# Nanobody mutations against a dinitrogenase iron-molybdenum cofactor biosynthesis domain-containing protein

Target, from Desulfurobacteriaceae: MRIAVPVNEDNGLDSTICEHFGHAPYFAIIDVEGESINLSIFPNPAVEHAAGQIPRMLAEKGVNMIIASRMGEKAKLFFKQFGIEAVTGASGTLKDIISRITA

Starting nanobody, numbered sequentially along the chain: QVQLQESGGGLVQAGGSLRLSCAVSGIPASIADFYWYRQAPGKQRELVAIIRSNGRALYADSAKGRFTISRDNTKNTVYLQMDNLKPEDTAVYYCNALRGTDDYWGQGTQVTVSS

This is the structural model for those sequences.
């Protein structure tokens, strides 16, 4: 499973969840498979504000799920169109996210 | 009050082994999730291994196949067995416990792997 999380900084598991996914300076990718867990963080390449750019970019990276703080209904529909489950209401750090997804 | 105390670090030759211990007081180790992190000089702190309260163990790629996380609830202690150590494993290793919103850290133990 490959999960994307919009984050405010590139600070490993201490990175904080960005409230506005579309303006996130970074995205974290969390891979969980069997006994393996991997984290990577990259700058958000979508510096232009084109609709659907972020969902398409994450779909091209093989993302199955995005976990975010807030997301508009239009954005949720774009993620659904690309086969990405959108989960909202998250807060805190990437460690908090990892704790929930590895339960 | 909850305390985590790491031990078992030290100097070891490449290819050697160390077992780190995280002694837990103030809560049963069985009810928390435990994380081993490491931080080398000039680098970000990175995840090494996780053991969940349900016993699920997870490993970062750098640790998988060489390190084993475990918990002994009768001794209230979490372990990291580190085998086939390499110079790039040199770091301060931290034990961390998470229970709900409560986040507890040990002081760290130095591991130094010489070539």
């Amino acid at each position: 499973m490959r999960i994307a999380v919009p984050v405010n900084e590139d600070n490993g598991l201490d990175s904080t969840i960005c409230e506005h996914f579309g303006h996130a300076p970074y995205f974290a990718i969390i891979d969980v498979e069997g006994e393996s867990i991997n984290l990577s963080i990259f700058p958000n390449p979508a510096v232009e504000h084109a609709a659907g750019q972020i969902p398409r970019m994450l779909a091209e990276k093989g993302v199955n799920m995005i976990i975010a703080s807030r997301m508009g209904e239009k954005a949720k529909l774009f993620f659904k169109q690309f086969g990405i489950e959108a989960v909202t209401g998250a807060s805190g750090t990437l460690k908090d996210i990892i704790s929930r997804i590895t339960a | 009050q909850v305390q985590l105390q790491e031990s078992g670090g030290g100097l070891v030759q490449a290819g050697g082994s160390l077992r780190l211990s995280c002694a837990v007081s103030g809560i049963p180790a069985s009810i928390a999730d435990f994380y081993w992190y490491r931080q080398a000089p000039g680098k970000q702190r990175e995840l090494v291994a996780i053991i969940r309260s349900n016993g699920r163990a997870l490993y970062a790629d750098s640790a998988k196949g060489r390190f084993t996380i475990s918990r002994d609830n009768t001794k209230n202690t979490v372990y990291l067995q580190m085998d086939n150590l390499k110079p790039e494993d040199t770091a301060v290793y931290y034990c961390n416990a998470l229970r709900g919103t409560d986040d507890y850290w040990g002081q760290g133990t130095q591991v130094t792997v010489s070539s």

All structures and binding outcomes here came from computational prediction, not measurement.

## N to H at position 54, A to R at position 57

Given these CDR2 mutations, the variant was expected to surpass the starting design in binding. Binder N54 had only grazed target A103, whereas H54 rested against it, perhaps because a ring offers more surface. Position 57 stayed at the fringe of target E35, which binder Y59 now leaned on. Both mutations were carried forward, their separate effects unknown.

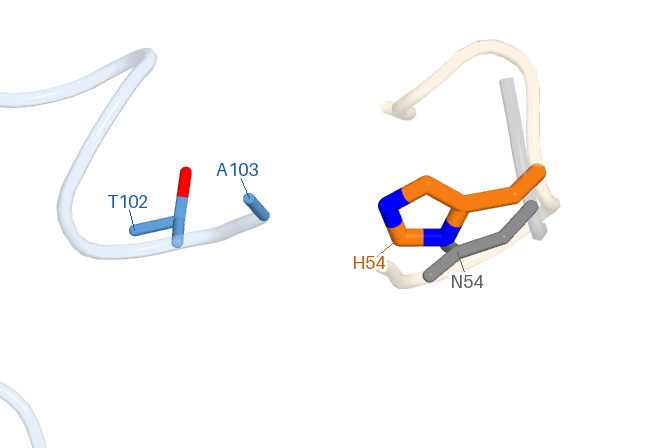
N to H at position 54 near target T102 and A103, with the old side chain gray, the new one orange and target residues blue. The close-ups each come from a single predicted structure, whose polar contacts are dashed; the text goes by what most predictions agree on, which may be fewer bonds.

## R to L at position 52, D to T at position 103

Scoring placed this pair about level with the best design so far, which was retained. In CDR2, leucine traded R52's hydrogen bonds to target S99 and T102 for packing against T102. In CDR3, threonine gave up D103's salt bridge to target K95. Those polar bonds appeared replaceable, possibly helped by a new hydrogen bond from binder D33 to target S99.

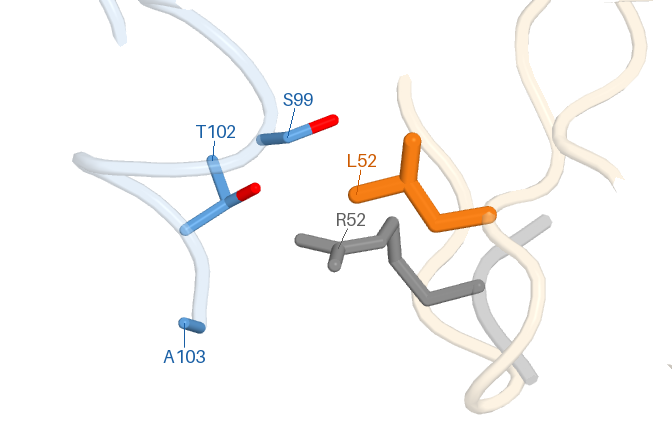
R to L at position 52, with target S99, T102 and A103.

## Y to E at position 35, R to H at position 52

Predicted engagement of the target waned sharply, and no reliable pose emerged. Binder Y35, in CDR1, had lain against target K95, while R52 had bonded to target S99 and T102. Glutamate could in principle pair with the lysine, but it lacks tyrosine's broad face. Either mutation may have been responsible.

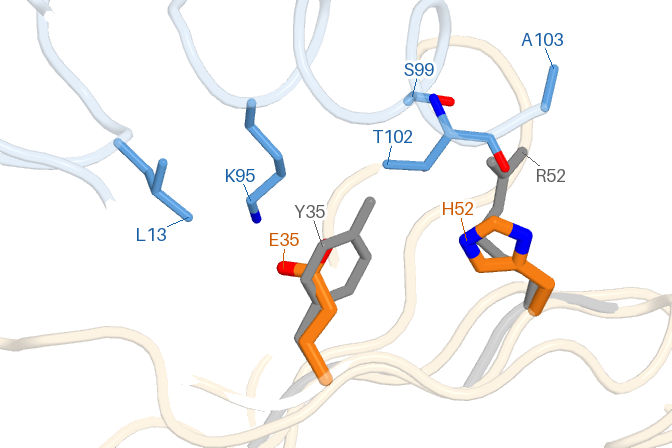
Y to E at position 35 and R to H at position 52, laid onto the earlier pose with target L13, K95, S99, T102 and A103.

## L to T at position 58

This variant was predicted to be a far weaker binder than the best design so far and could not be placed with confidence. Binder L58, in CDR2, had nestled against target E35, I37 and T102. Threonine is shorter and more polar, and probably could not fill that space.

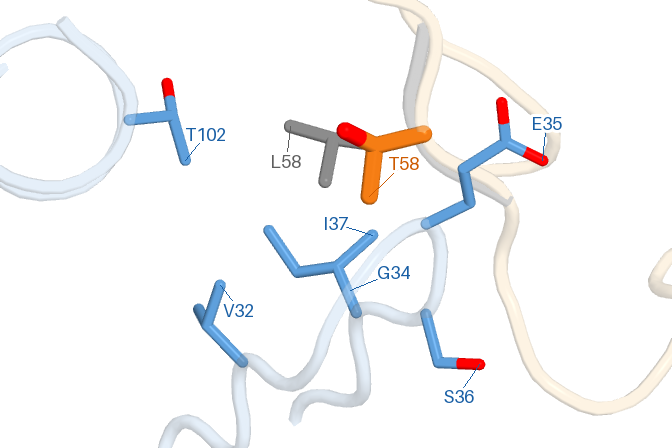
L to T at position 58, laid onto the earlier pose with target V32, E35, I37 and T102.

## L to Q at position 58, N to V at position 96, L to H at position 98

Given these mutations, the variant was expected to fall far short of the best design so far, and its pose was uncertain. Position 58 again became polar. In CDR3, valine could not reproduce N96's hydrogen bond to target K95, and histidine replaced a leucine lying against that same lysine. The three effects could not be separated.

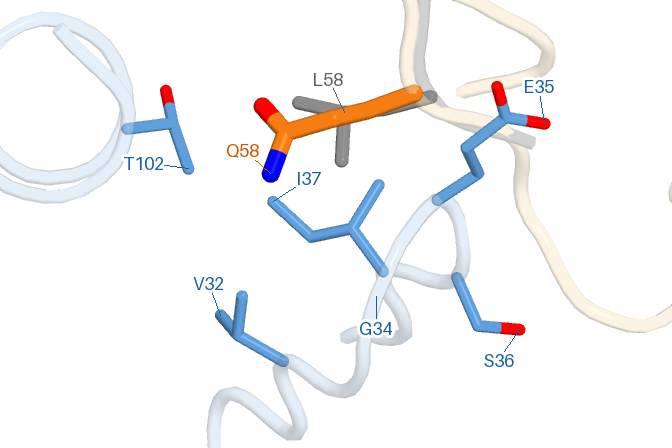
L to Q at position 58, with target V32, E35, I37 and T102.

## L to Y at position 98

Scoring placed this mutation above the best design so far, and it was carried forward. Binder L98 had contacted only target K95. Tyrosine covered both K95 and D96 and hydrogen-bonded to D96, suggesting that this site suits a ring with a polar tip. Binder I50, H54 and R56 also gained contacts, although Q44 lost a hydrogen bond.

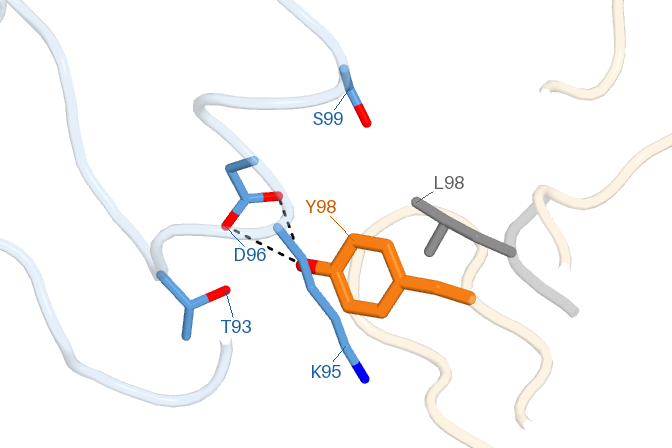
L to Y at position 98, with target T93, K95, D96 and S99.

## F to M at position 34

Predicted engagement persisted essentially unchanged, and the mutation was not kept. Neither side chain at this CDR1 position made lasting contact with the target. Binder I50 lost its contact with target I37 at no evident cost.

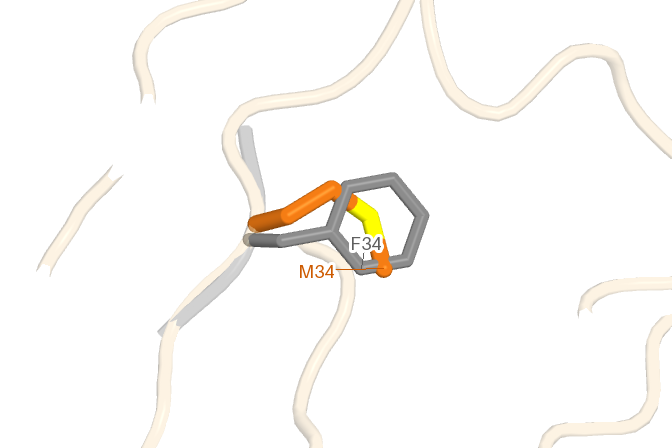
F to M at position 34, with no target residue close enough to draw.

## I to Y at position 50, Y to L at position 98, D to Q at position 103

This variant was modelled as a much weaker binder than the best design so far, with no dependable pose. It undid the favorable tyrosine at 98 and removed binder D103's salt bridge to target K95. Earlier variants had docked without each of these, so crowding by the larger Y50, where isoleucine had met target I37, was a plausible but unproven contributor.

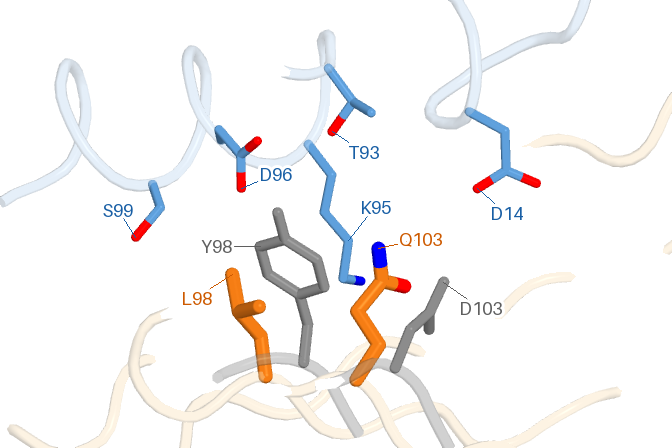
Y to L at position 98 and D to Q at position 103, with target D14, T93, K95 and D96.

## R to Q at position 52, R to I at position 56

Given these CDR2 mutations, the variant was expected to bind far less well than the best design so far. Binder Q52 kept a hydrogen bond to target T102 but lost S99. Binder I56 still lay against T102 but lacked arginine's bond to the target G34 backbone. Binder I50, H54 and L58 also lost contacts, suggesting that the whole loop had loosened.

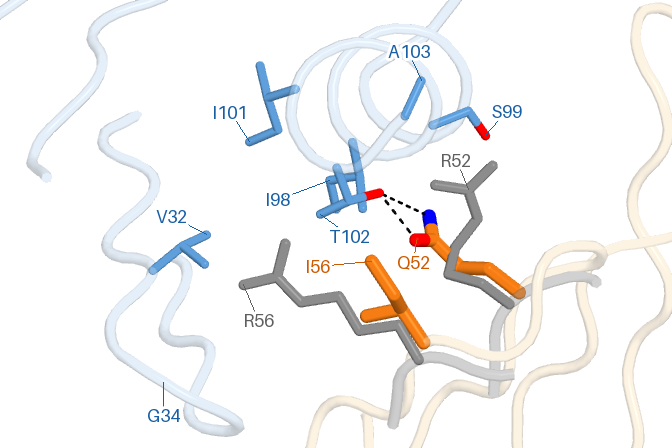
R to Q at position 52 and R to I at position 56, with target G34, S99, T102 and A103.

## R to H at position 56

Scoring placed this mutation below the best design so far. Histidine preserved the contact with target T102 but lost the hydrogen bond to G34, and binder I50, H54 and L58 shed the same contacts as in the previous variant. Arginine's reach to that backbone probably helped seat CDR2.

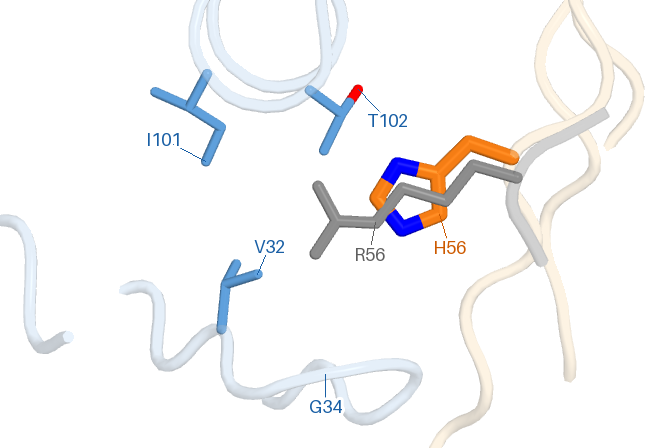
R to H at position 56, with target V32, G34, I101 and T102.

## A to I at position 29, R to F at position 52, D to N at position 103

Predicted engagement intensified, and all three mutations were carried forward. Binder F52 exchanged arginine's hydrogen bonds for packing along target I98, S99 and T102, a helical surface that seemed to suit a nonpolar ring. Binder D103 had paired with target K95 while sitting near the like-charged D14. Neutral N103 hydrogen-bonded to both, presumably easing the repulsion. Position 29, in CDR1, made no steady contact before or after.

Binder Y35 also gained target I98, L58 gained V32 while losing T102, and Y98 bonded to T93. No single mutation could be credited.

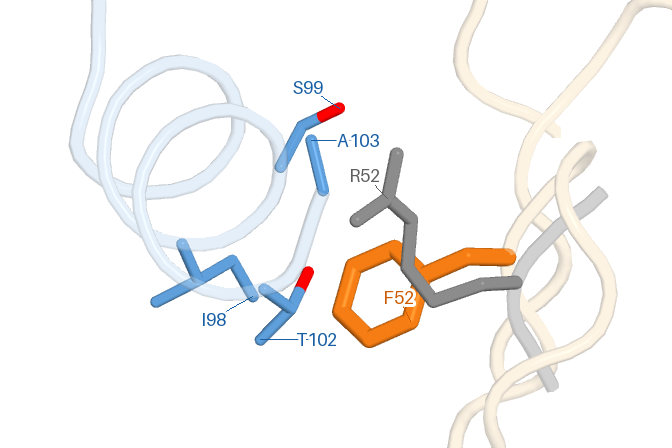
R to F at position 52, with target I98, S99, T102 and A103.

## F to N at position 52, L to M at position 58, Y to E at position 98

This variant was predicted to be a far weaker binder than the best design so far and found no convincing pose. It removed the rings lying on the target helix around K95 to T102, and put a more flexible side chain where leucine had met target V32, E35 and I37. Methionine's own effect remained unknown.

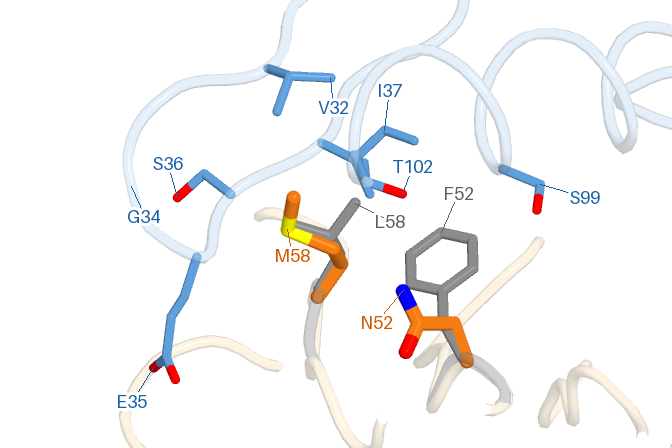
F to N at position 52 and L to M at position 58, laid onto the earlier pose with target V32, E35, I37, S99 and T102.

## D to S at position 33, Y to A at position 35, Y to H at position 98

Given these mutations, the variant was expected to fall well short of the best design so far, and its placement was unreliable. Binder D33 had only brushed target S99. The tyrosines were likelier losses: alanine could hardly span target L13, K95 and I98 as Y35 had, and histidine has less reach toward target T93 and D96.

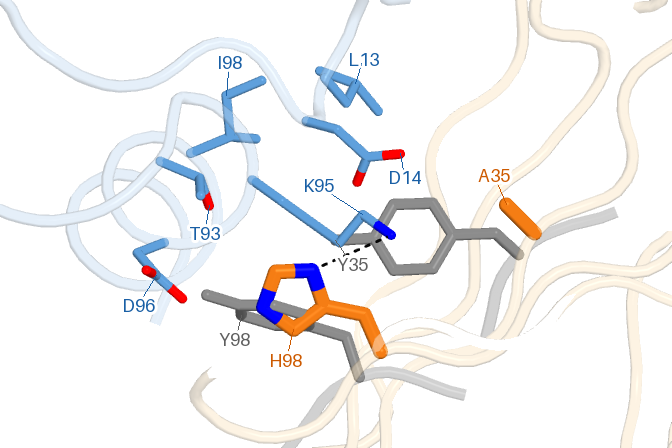
Y to A at position 35 and Y to H at position 98, with target L13, T93, K95, D96 and I98.

## Y to E at position 98

Scoring placed this mutation far below the best design so far, without a trustworthy pose. Despite the nearby positive charge of target K95, glutamate was no substitute for tyrosine. It probably sacrificed the ring's packing and bonds to target T93 and D96 while bringing a negative charge close to D96.

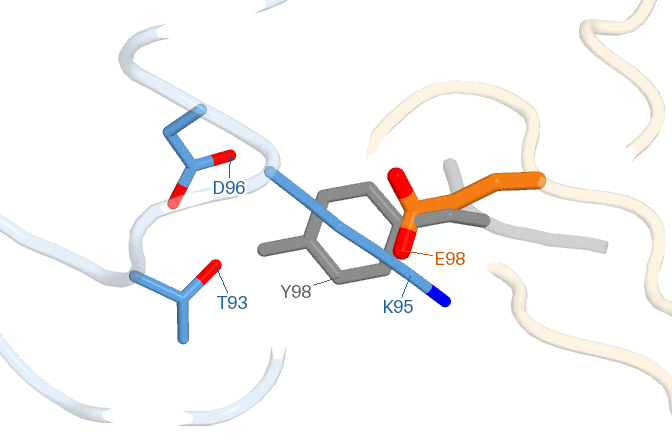
Y to E at position 98, with target T93, K95 and D96.

## R to K at position 56, Y to I at position 59, Y to N at position 98

Predicted engagement waned greatly. Binder K56 lost the bond to target G34 and scarcely reached T102, so positive charge alone seemed insufficient. Binder I59, in CDR2, kept the backbone hydrogen bonds to target E35 and I37 but lost tyrosine's packing against E35. Binder N98 retained only target K95. New framework contacts with target S36 and I37 evidently did not compensate.

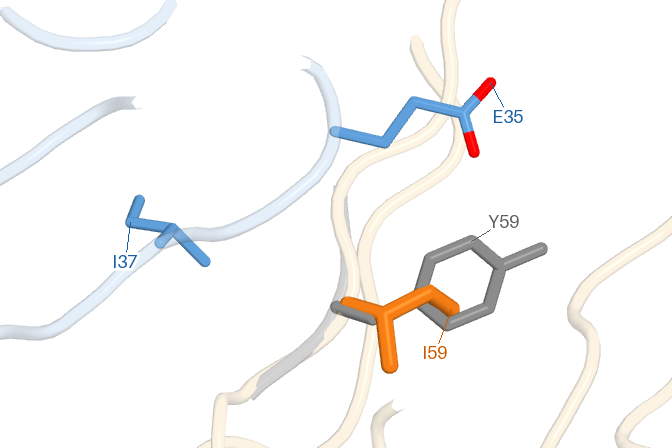
Y to I at position 59, with target E35 and I37.

## Y to L at position 35, N to D at position 103

This variant was modelled as a far weaker binder than the best design so far. Leucine only skimmed target K95, where tyrosine had bridged L13, K95 and I98. Aspartate lost the bonds to target D14 and K95 without recovering its earlier salt bridge. The pose shifted, drawing binder I50 and F52 onto different target residues. Since D103 had been tolerated earlier, the missing ring was the likelier cause.

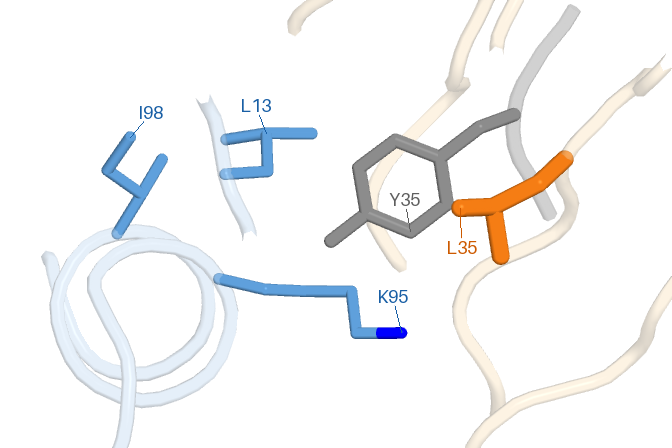
Y to L at position 35, with target L13, K95 and I98.

## The final design and what the target favors

The best design overall carried I29, F52, H54, R57, Y98 and N103. It was predicted to bind far better than the start, with a confidently modelled interface.

Final sequence: QVQLQESGGGLVQAGGSLRLSCAVSGIPISIADFYWYRQAPGKQRELVAIIFSHGRRLYADSAKGRFTISRDNTKNTVYLQMDNLKPEDTAVYYCNAYRGTDNYWGQGTQVTVSS

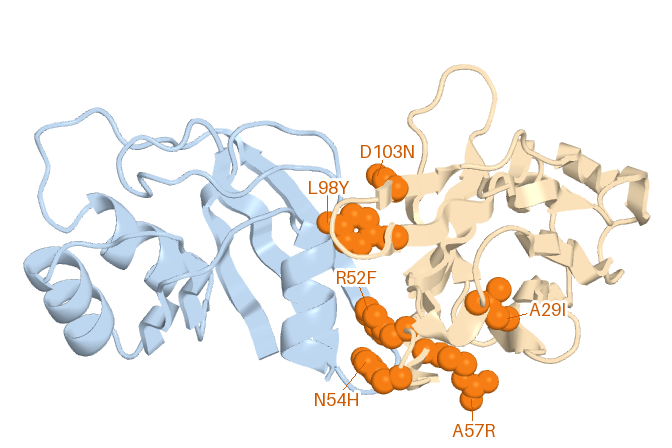
The final complex, with the target pale blue, the binder pale orange and side chains that differ from the start as orange spheres.

The predictions favored aromatic cover for the target's helix: binder Y35 across target L13, K95 and I98, binder F52 along I98, S99 and T102, and binder Y98 over K95 and D96, bonding to T93 and D96. Small polar side chains fitted around target K95, with binder N96 bonding to it and neutral N103 linking it to D14.

Along the target's strands, the predictions favored binder L58 against V32, E35 and I37, beside the backbone pairing made by binder Y59. They also favored the long R56 reaching the target G34 backbone.

The clearest things to avoid, each tested alone, were threonine at binder position 58, glutamate at 98 and histidine at 56. Replacing Y35 or enlarging I50 also coincided with large predicted losses, though only alongside other mutations.